# Tuning a minibinder against a Vibrio hydrogenase maturation protease

The target is a hydrogenase maturation protease from Vibrio, possibly a single domain of it: MRGNMLHVLCFGNRLHGDDGVGPMVASHLLDENLPTQMKVFDCGVAGLNALPFFSGCSYVLMIDAYDLGEAAGSWRYLDVDEVINLDNQVEDHNGGLSYLLNAVKALVEPCPELALIGVQIESVRSFHPELSSPVENAIDTVKKEVLRVVQCRSHAVSAHE

The starting design is a minibinder of 63 residues: MEVKVKQNEFDPKYFTIEIDDQTSIVVQTDDKEDIQEVFAELLEHAKTPGELHLKYYEKLRKQ

Structure prediction before any mutation:
């Protein structure tokens, strides 16, 4: 049963514009009735300190902000192996996901399946906690995709209140 | 609502706040205050995990 646990890790700086999209997705998930096999972690800007959350689960779904050169508020799955080699992180992350994912691959045994949703930013601004409108409008669809993945990867339906 | 606070074993400035068995927040503090006391105060005014999450970030903004 523990091999069916899914962890959702949300990264970003809630105080810096669109870099806060990960934590904002976590906020919206925290008041949902989560399926029993799901755990949600607002990792903020923890960087390598998020390493413990890759244990005790078979699947990790990560959410973070990126500048992909696409329409603001669009989002897609990113290739984790390509991200490991990228140096294109939104500011205020401690070393970005590349350092964390290298550590996960080296240290977590057994290594869970890894997936990453990147949300296209419009802007980041220091000490501005508001998301841009396009990014804010993306939250609901990202949340729905997270919940869809959990349902698809488990036998259980969403947990009751 | 009752939270558990765990210090990160790699960096003593980071703590995991386990809100319930399914949700956690990672927090950083440089002032070395007892983070349990910080969250005990926030819990007096938060009724849901989402509200606790919001109040924590409002506290950070004011610092």
């Amino acid at each position: 049963m523990r091999g069916n646990m899914l962890h959702v890790l949300c990264f970003g700086n809630r105080l810096h514009g669109d870099d806060g999209v990960g934590p904002m997705v976590a906020s919206h998930l925290l008041d949902e009735n989560l399926p029993t096999q799901m755990k949600v972690f607002d990792c903020g800007v923890a960087g390598l300190n998020a390493l413990p959350f890759f244990s005790g689960c078979s699947y990790v779904l990560m959410i973070d902000a990126y500048d992909l050169g696409e329409a603001a508020g669009s989002w897609r799955y990113l290739d984790v192996d390509e991200v490991i080699n990228l140096d294109n992180q939104v500011e205020d992350h401690n070393g970005g996901l590349s350092y964390l994912l290298n550590a996960v691959k080296a240290l977590v045994e057994p290594c869970p399946e890894l997936a990453l949703i990147g949300v296209q930013i419009e802007s980041v601004r220091s000490f501005h906690p508001e998301l841009s409108s396009p990014v804010e409008n993306a939250i609901d669809t990202v949340k729905k995709e997270v919940l869809r993945v959990v349902q698809c990867r488990s036998h259980a339906v969403s947990a009751h209140e | 609502m009752e939270v558990k606070v765990k210090q990160n074993e790699f960096d003593p400035k980071y703590f995991t706040i386990e809100i319930d068995d399914q949700t956690s927040i990672v927090v950083q503090t440089d002032d070395k205050e007892d983070i349990q006391e910080v969250f005990a105060e926030l819990l007096e005014h938060a009724k849901t995990p989402g509200e606790l999450h919001l109040k924590y970030y409002e506290k950070l903004r004011k610092q």

The site centers on an exposed strand edge of the target. In the starting design, the binder's third strand lies alongside it, with Gln22, Ser24 and Val26 making backbone hydrogen bonds to target Val40 and Asp42. On one side, the binder's second helix meets target Arg14, Ser27, Leu30, Asp31 and Asp42. On the other, a binder loop and the second strand reach target Ala46, Asn49 and Phe53.

All structures and binding effects described here are predicted, not measured.

## Trial 1: T48N

T48N is predicted to be damaging relative to the starting design. Binder Thr48 sits in a loop and only grazes target Asp31, while asparagine finds no lasting contact. So small a loss does not readily explain the result.

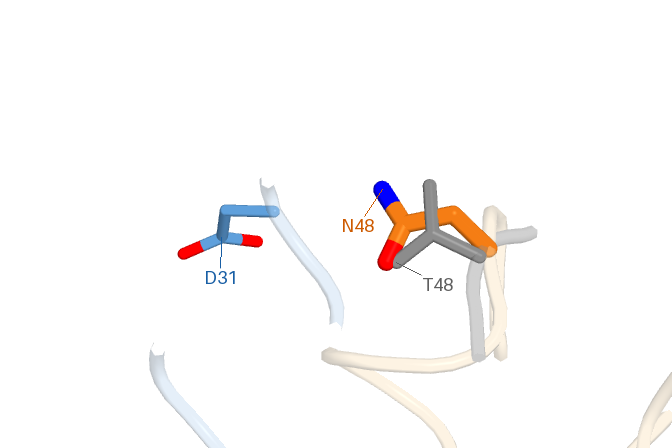
T48N near target Asp31, with the old side chain in gray, the new one in orange and the target in blue. Here and below, any dashes link polar atoms that lie close in one sampled model; the discussion ignores those that don't recur across predictions.

## Trial 2: I25V/P49A/L60V/R61A

Together, I25V/P49A/L60V/R61A are computed to be strongly unfavorable. Binder Ile25 originally rests against target Asp42, while Pro49, Leu60 and Arg61 in the binder's second helix make only glancing contacts. The variant cannot be placed reliably on the target. All four side chains shrink, which may cost packing, but no single mutation can be blamed.

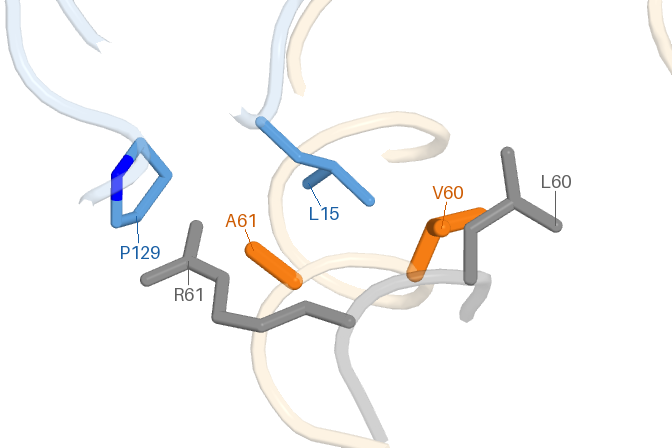
R61A and L60V, with target Leu15 and Pro129.

## Trial 3: D11I

The loop mutation D11I is computed to be unfavorable. Binder Asp11 only brushes target Asn49. Isoleucine settles against that residue, but binder Asn8 loses its own packing there. Trading a polar neighbor for a hydrophobic one may be a poor exchange beside an amide.

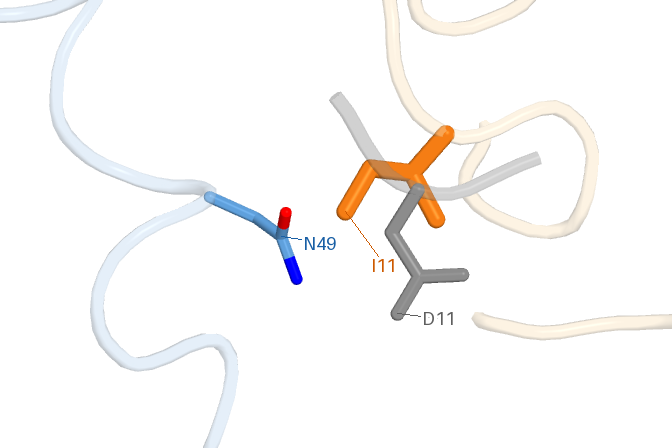
D11I beside target Asn49.

## Trial 4: S24M

S24M is predicted to be tolerated, with no clear change, and is not kept. Like serine, binder Met24 pairs with the backbone of target Val40 and Asp42 and touches Phe41. Its longer side chain also reaches target Lys39, and binder Phe10 meets target Pro52. The cost of ordering a flexible methionine may offset these additions.

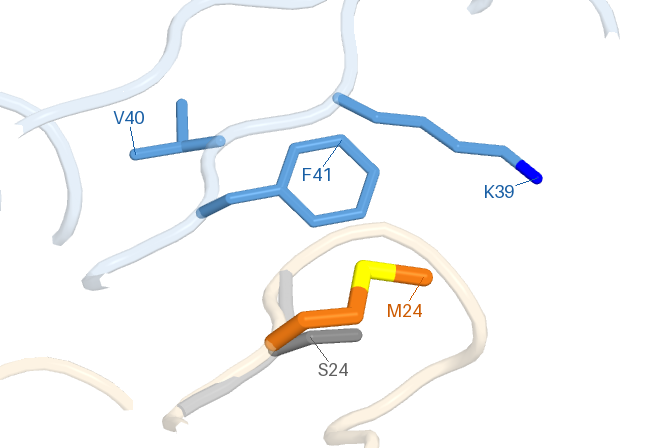
S24M with target Lys39, Val40 and Phe41.

## Trial 5: D11Y/T23W/S24H/V26K

The set D11Y/T23W/S24H/V26K is predicted to be severely damaging, and no trustworthy binding mode emerges. Three mutations fall in the pairing strand, where binder Thr23 touches target Leu30, binder Ser24 touches target Phe41, and binder Val26 lies against target Cys43, Ala46 and Phe53. Extra bulk and a charge may fit this nonpolar surface poorly, though the effects are not separated.

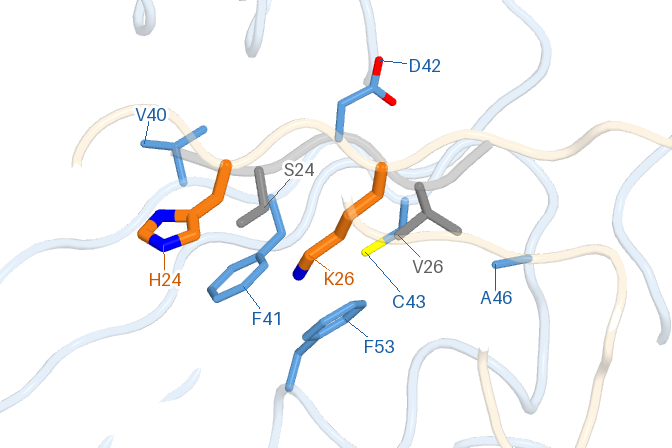
V26K and S24H laid onto the earlier design's pose, with target Phe41, Cys43, Ala46 and Phe53.

## Trial 6: Y14K/V26I/T48V/L60W

Y14K/V26I/T48V/L60W is computed to be highly unfavorable. It removes the ring of binder Tyr14 from target Ala46 and Asn49, enlarges binder Val26 beside target Cys43, and alters two peripheral positions. The variant's placement is too uncertain to show which change matters.

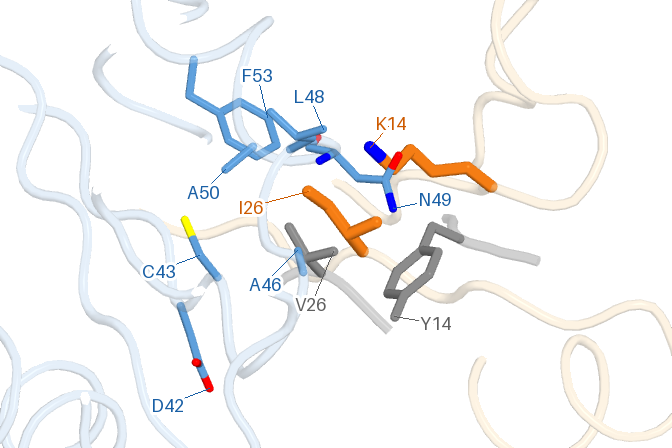
V26I and Y14K overlaid on the earlier pose, with target Cys43, Ala46, Asn49 and Phe53.

## Trial 7: Q22Y

On its own, Q22Y is predicted to be damaging. Binder Gln22 leans on target Leu34 and hydrogen-bonds to the backbone of target Pro35 and Met38. With tyrosine, the complex has no dependable geometry. A rigid ring probably cannot reproduce the bonds made by a flexible, amide-tipped side chain.

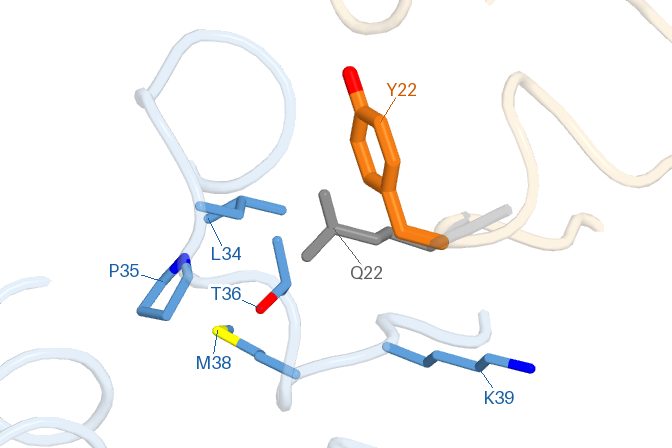
Q22Y with target Leu34, Pro35 and Met38.

## Trial 8: N8Q/T23A/V26P/Y57W

The combination N8Q/T23A/V26P/Y57W is computed to be unfavorable. Binder Gln8 keeps the bond to the backbone of target Asn49, and binder Trp57 still engages target Arg14 and Asp42. Binder Ala23, however, only skims target Leu30. Binder Pro26 loses the backbone bond to target Asp42 and the packing against Cys43, Ala46 and Phe53. Proline has no backbone NH to donate, making it a plausible but unproven cause.

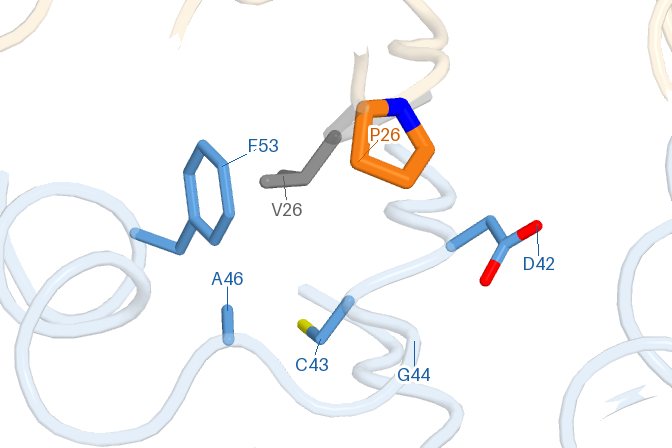
V26P with target Asp42, Cys43, Ala46 and Phe53.

## Trial 9: S24V

S24V is predicted to be advantageous, giving a new best design so far. Binder Val24 retains the strand pairing and the contact with target Phe41, and adds target Phe53. Elsewhere, binder Asp11 hydrogen-bonds to target Asn49 and binder Glu18 forms a salt bridge with target Lys39. Valine favors strands, and its compact hydrophobic side chain probably suits the two rings better than a hydroxyl does.

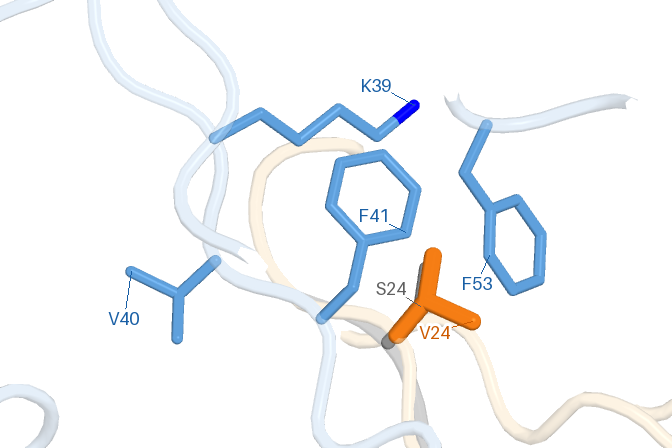
S24V with target Lys39, Val40, Phe41 and Phe53.

## Trial 10: Y14W/Q22V/V24E/P49F

Against the S24V design, Y14W/Q22V/V24E/P49F is computed to be very unfavorable, and its position on the target is unresolved. The set removes the amide of binder Gln22 and puts a carboxylate where binder Val24 meets target Phe41 and Phe53. Either could hurt, as could the two bulky aromatic substitutions.

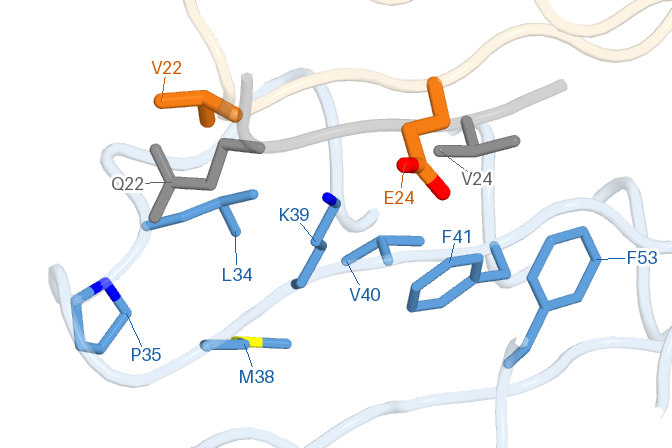
V24E and Q22V laid onto the earlier pose, with target Pro35, Met38, Phe41 and Phe53.

## Trial 11: E18M/Q22N/E51D/L54K

E18M/Q22N/E51D/L54K is predicted to be damaging. Binder Met18 cannot keep the salt bridge to target Lys39. Binder Asn22 still pairs with target Val40 but loses the bonds to Pro35 and Met38, probably because it is shorter than glutamine. Binder Lys54 replaces leucine's contact at target Ser27 with a salt bridge to target Asp31, which does not rescue the set.

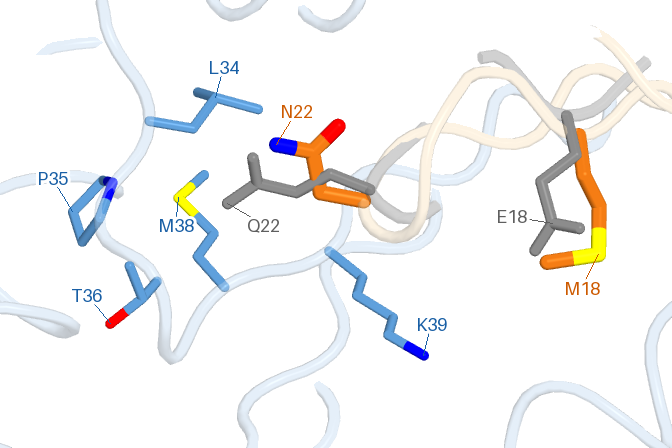
Q22N and E18M with target Pro35, Met38 and Lys39.

## Trial 12: V26A/P49S/E51Q/L60F

As a group, V26A/P49S/E51Q/L60F is computed to be strongly unfavorable. Binder Val26, which contacts target Cys43 and Phe53, is trimmed, and three helix residues at the fringe of the interface are replaced. No reliable complex is modelled, so the contacts cannot identify the cause.

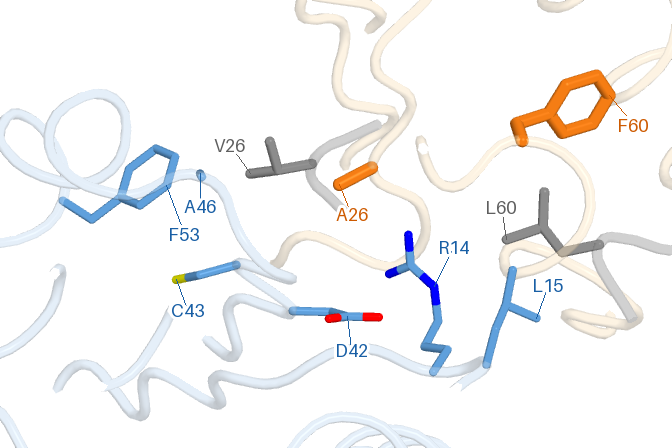
V26A and L60F overlaid on the earlier pose, with target Leu15, Cys43 and Phe53.

## Trial 13: F10Y/V26A/L54R/R61K

F10Y/V26A/L54R/R61K is computed to be favorable, and all four join S24V in the best design so far. Binder Arg54 forms a salt bridge with target Asp31 in place of leucine's contact with target Ser27, and binder Lys61 sits more firmly against target Pro129. Binder Ala26 keeps its backbone bond to target Asp42 and its contact with Cys43, but not Phe53. Neither ring at binder position 10 holds a steady contact here, and binder Glu18 loses its salt bridge.

The new charge pair may help, but no mutation is isolated. V26A also appears in trial 12, a reminder that a group's outcome says little about each member.

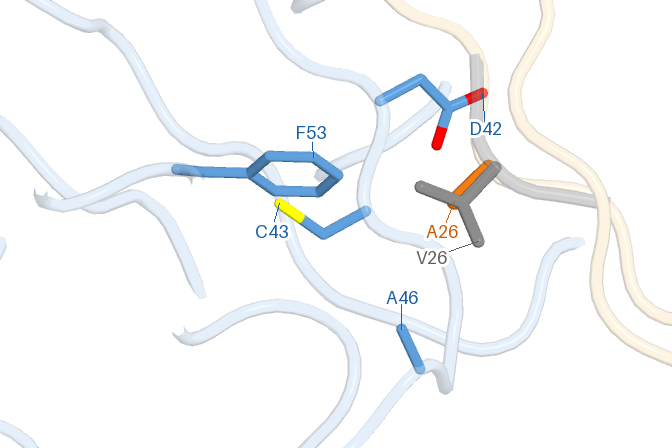
V26A with target Asp42, Cys43, Ala46 and Phe53.

## Trial 14: V27W

V27W is predicted to be severely damaging. Binder position 27 lies in the loop just after the pairing strand, and neither valine nor tryptophan holds a persistent target contact. Direct contacts therefore offer no explanation, though the large ring might disturb the binder's own structure.

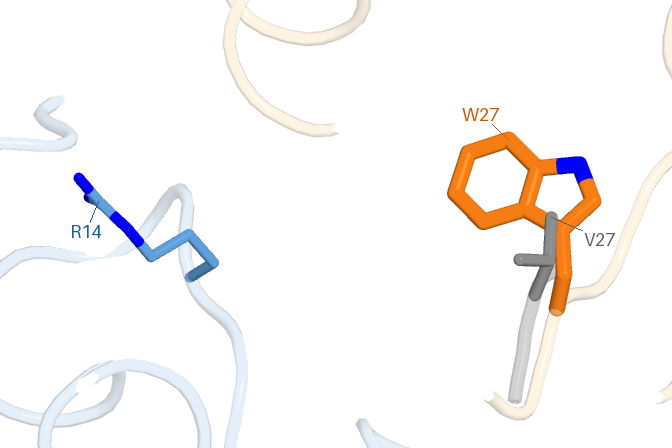
V27W with target Arg14.

## Trial 15: D11E/Q22R/I25A/G50A

The four mutations D11E/Q22R/I25A/G50A are computed to be highly unfavorable, leaving the binder's placement in doubt. Beforehand, binder Asp11 bonds to target Asn49, binder Gln22 bonds to target Pro35 and Met38, and binder Ile25 rests against target Asp42. Binder Gly50 lies near target Leu30 and Asp31, where a methyl group might crowd. Losing the glutamine is one possible cause among several.

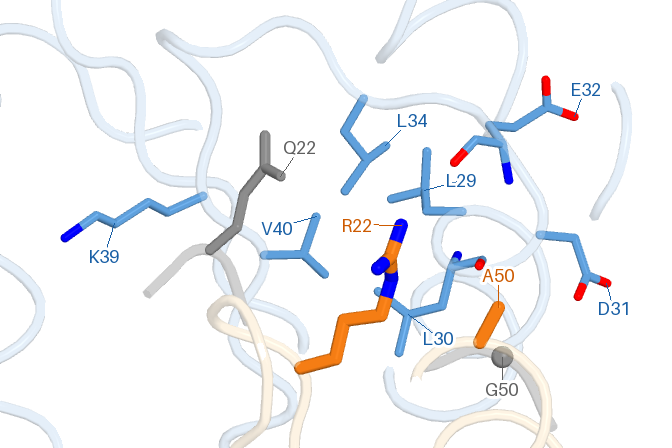
Q22R and G50A laid onto the earlier pose, with target Leu30, Asp31, Leu34 and Val40.

## Trial 16: V27T

V27T is predicted to be advantageous and is carried forward. Like valine, binder Thr27 has no stable target contact, and the changes appear elsewhere. Binder Asn8 engages target Asn49 and binder Glu9 meets target Pro52, while binder Asp11 and Tyr14 loosen their hold on the same region. Threonine is a polar near-match to valine in shape and may act through the binder's conformation, but the link is unclear.

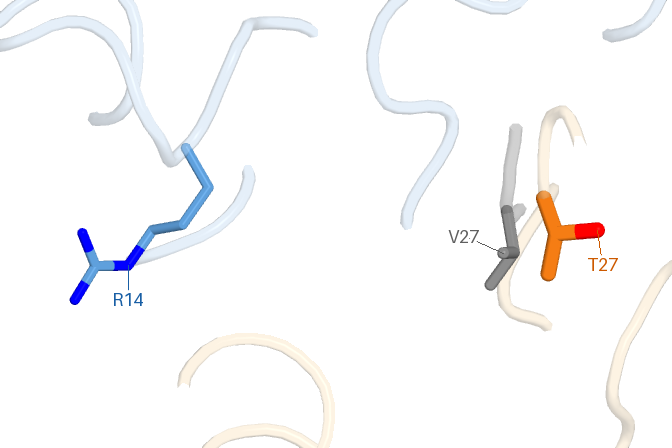
V27T with target Arg14.

## Trial 17: E9A/Y14F/D21K/T23S

E9A/Y14F/D21K/T23S is predicted to be tolerated but essentially neutral, so the best design so far stands. Binder Ala9 still touches target Pro52, binder positions 14 and 21 remain marginal, and binder Ser23 keeps target Leu30 while adding Val40. New hydrogen bonds join binder Gly50 to target Leu30 and binder Arg54 to target Ser27, without a net benefit.

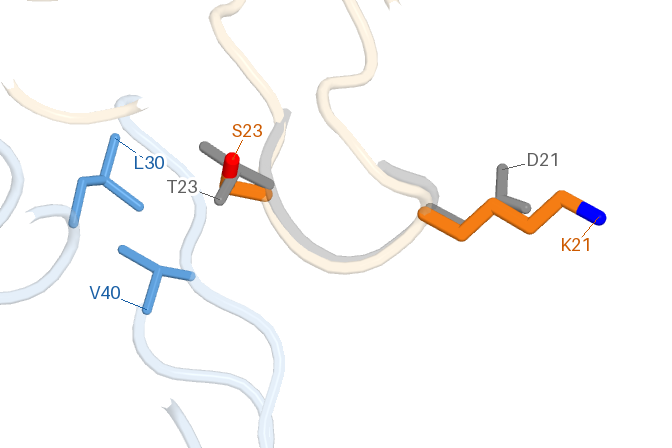
T23S and D21K with target Leu30 and Val40.

## Trial 18: A26L

The single mutation A26L is computed to be strongly unfavorable. Binder Leu26 keeps alanine's contacts, which at this stage are target Asp42, Cys43 and Phe53, and adds target Ala46 and Asn49. Binder Asn8 and Glu9 lose their target contacts as binder Asp11 and Tyr14 return to target Asn49. Leucine may crowd a tight space and shift the neighboring loop, so touching more of the target need not help.

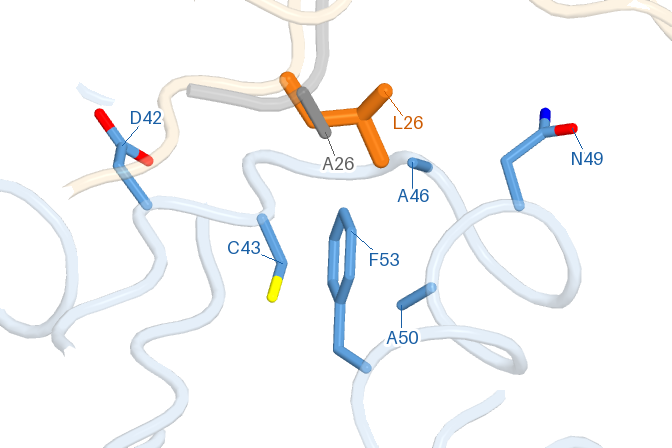
A26L with target Cys43, Ala46, Asn49 and Phe53.

## Trial 19: Q22I

Q22I is predicted to be very damaging. Binder Ile22 preserves the backbone pairing with target Val40 but loses glutamine's hydrogen bonds to target Leu34, Pro35 and Met38, along with its packing against Leu34. A hydrocarbon side chain cannot satisfy those backbone groups, which probably accounts for the loss.

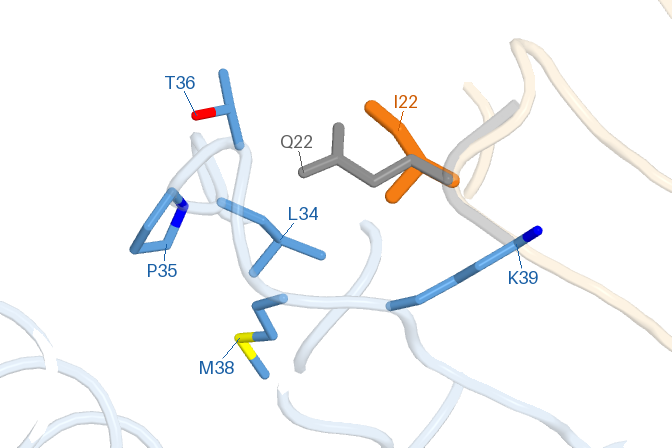
Q22I with target Leu34, Pro35 and Met38.

## The final design and what the target wants

The best design overall comes from trial 16. It carries F10Y/S24V/V26A/V27T/L54R/R61K and is computed to be far more favorable than the start.

Its sequence is: MEVKVKQNEYDPKYFTIEIDDQTVIATQTDDKEDIQEVFAELLEHAKTPGELHRKYYEKLKKQ

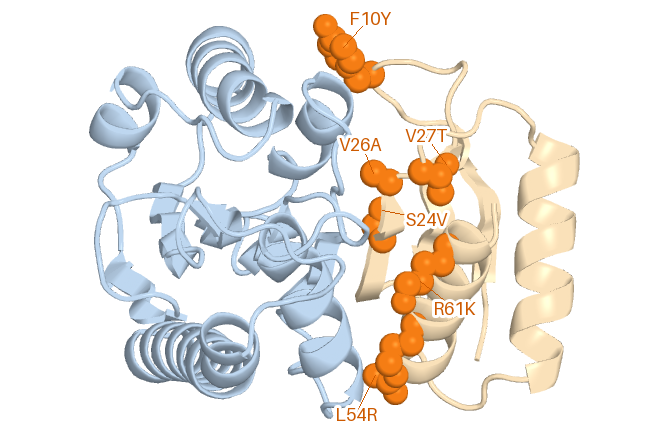
The whole final complex, with the target in pale blue, the binder in pale orange and side chains that differ from the start as orange spheres.

The final interface is modelled with confidence, and the predictions favor its core arrangement: a binder strand paired with target Val40 and Asp42. Binder position 22 does best as glutamine, whose amide reaches the target backbone at Leu34, Pro35 and Met38. Binder position 24 favors a compact hydrophobe, valine, against target Phe41 and Phe53. At binder position 26, alanine or valine fits beside target Cys43 and Phe53.

In the favored design's second helix, His53 hydrogen-bonds to target Ser27 and Asp42, binder Tyr57 engages target Arg14 and Asp42, and binder Arg54 offers a positive charge to target Asp31. On the other flank, binder Asn8 bonds to target Asn49, and binder Tyr10, without a steady contact when introduced, now lies against target Leu48, Asn49, Leu51 and Pro52. None of these is tested alone.

The predictions argue against replacing binder Gln22, placing leucine at binder position 26, or putting tryptophan at 27, where small, polar threonine does best. Proline at binder position 26 and charges at 24 or 26 also look risky, although that evidence comes only from combined mutations.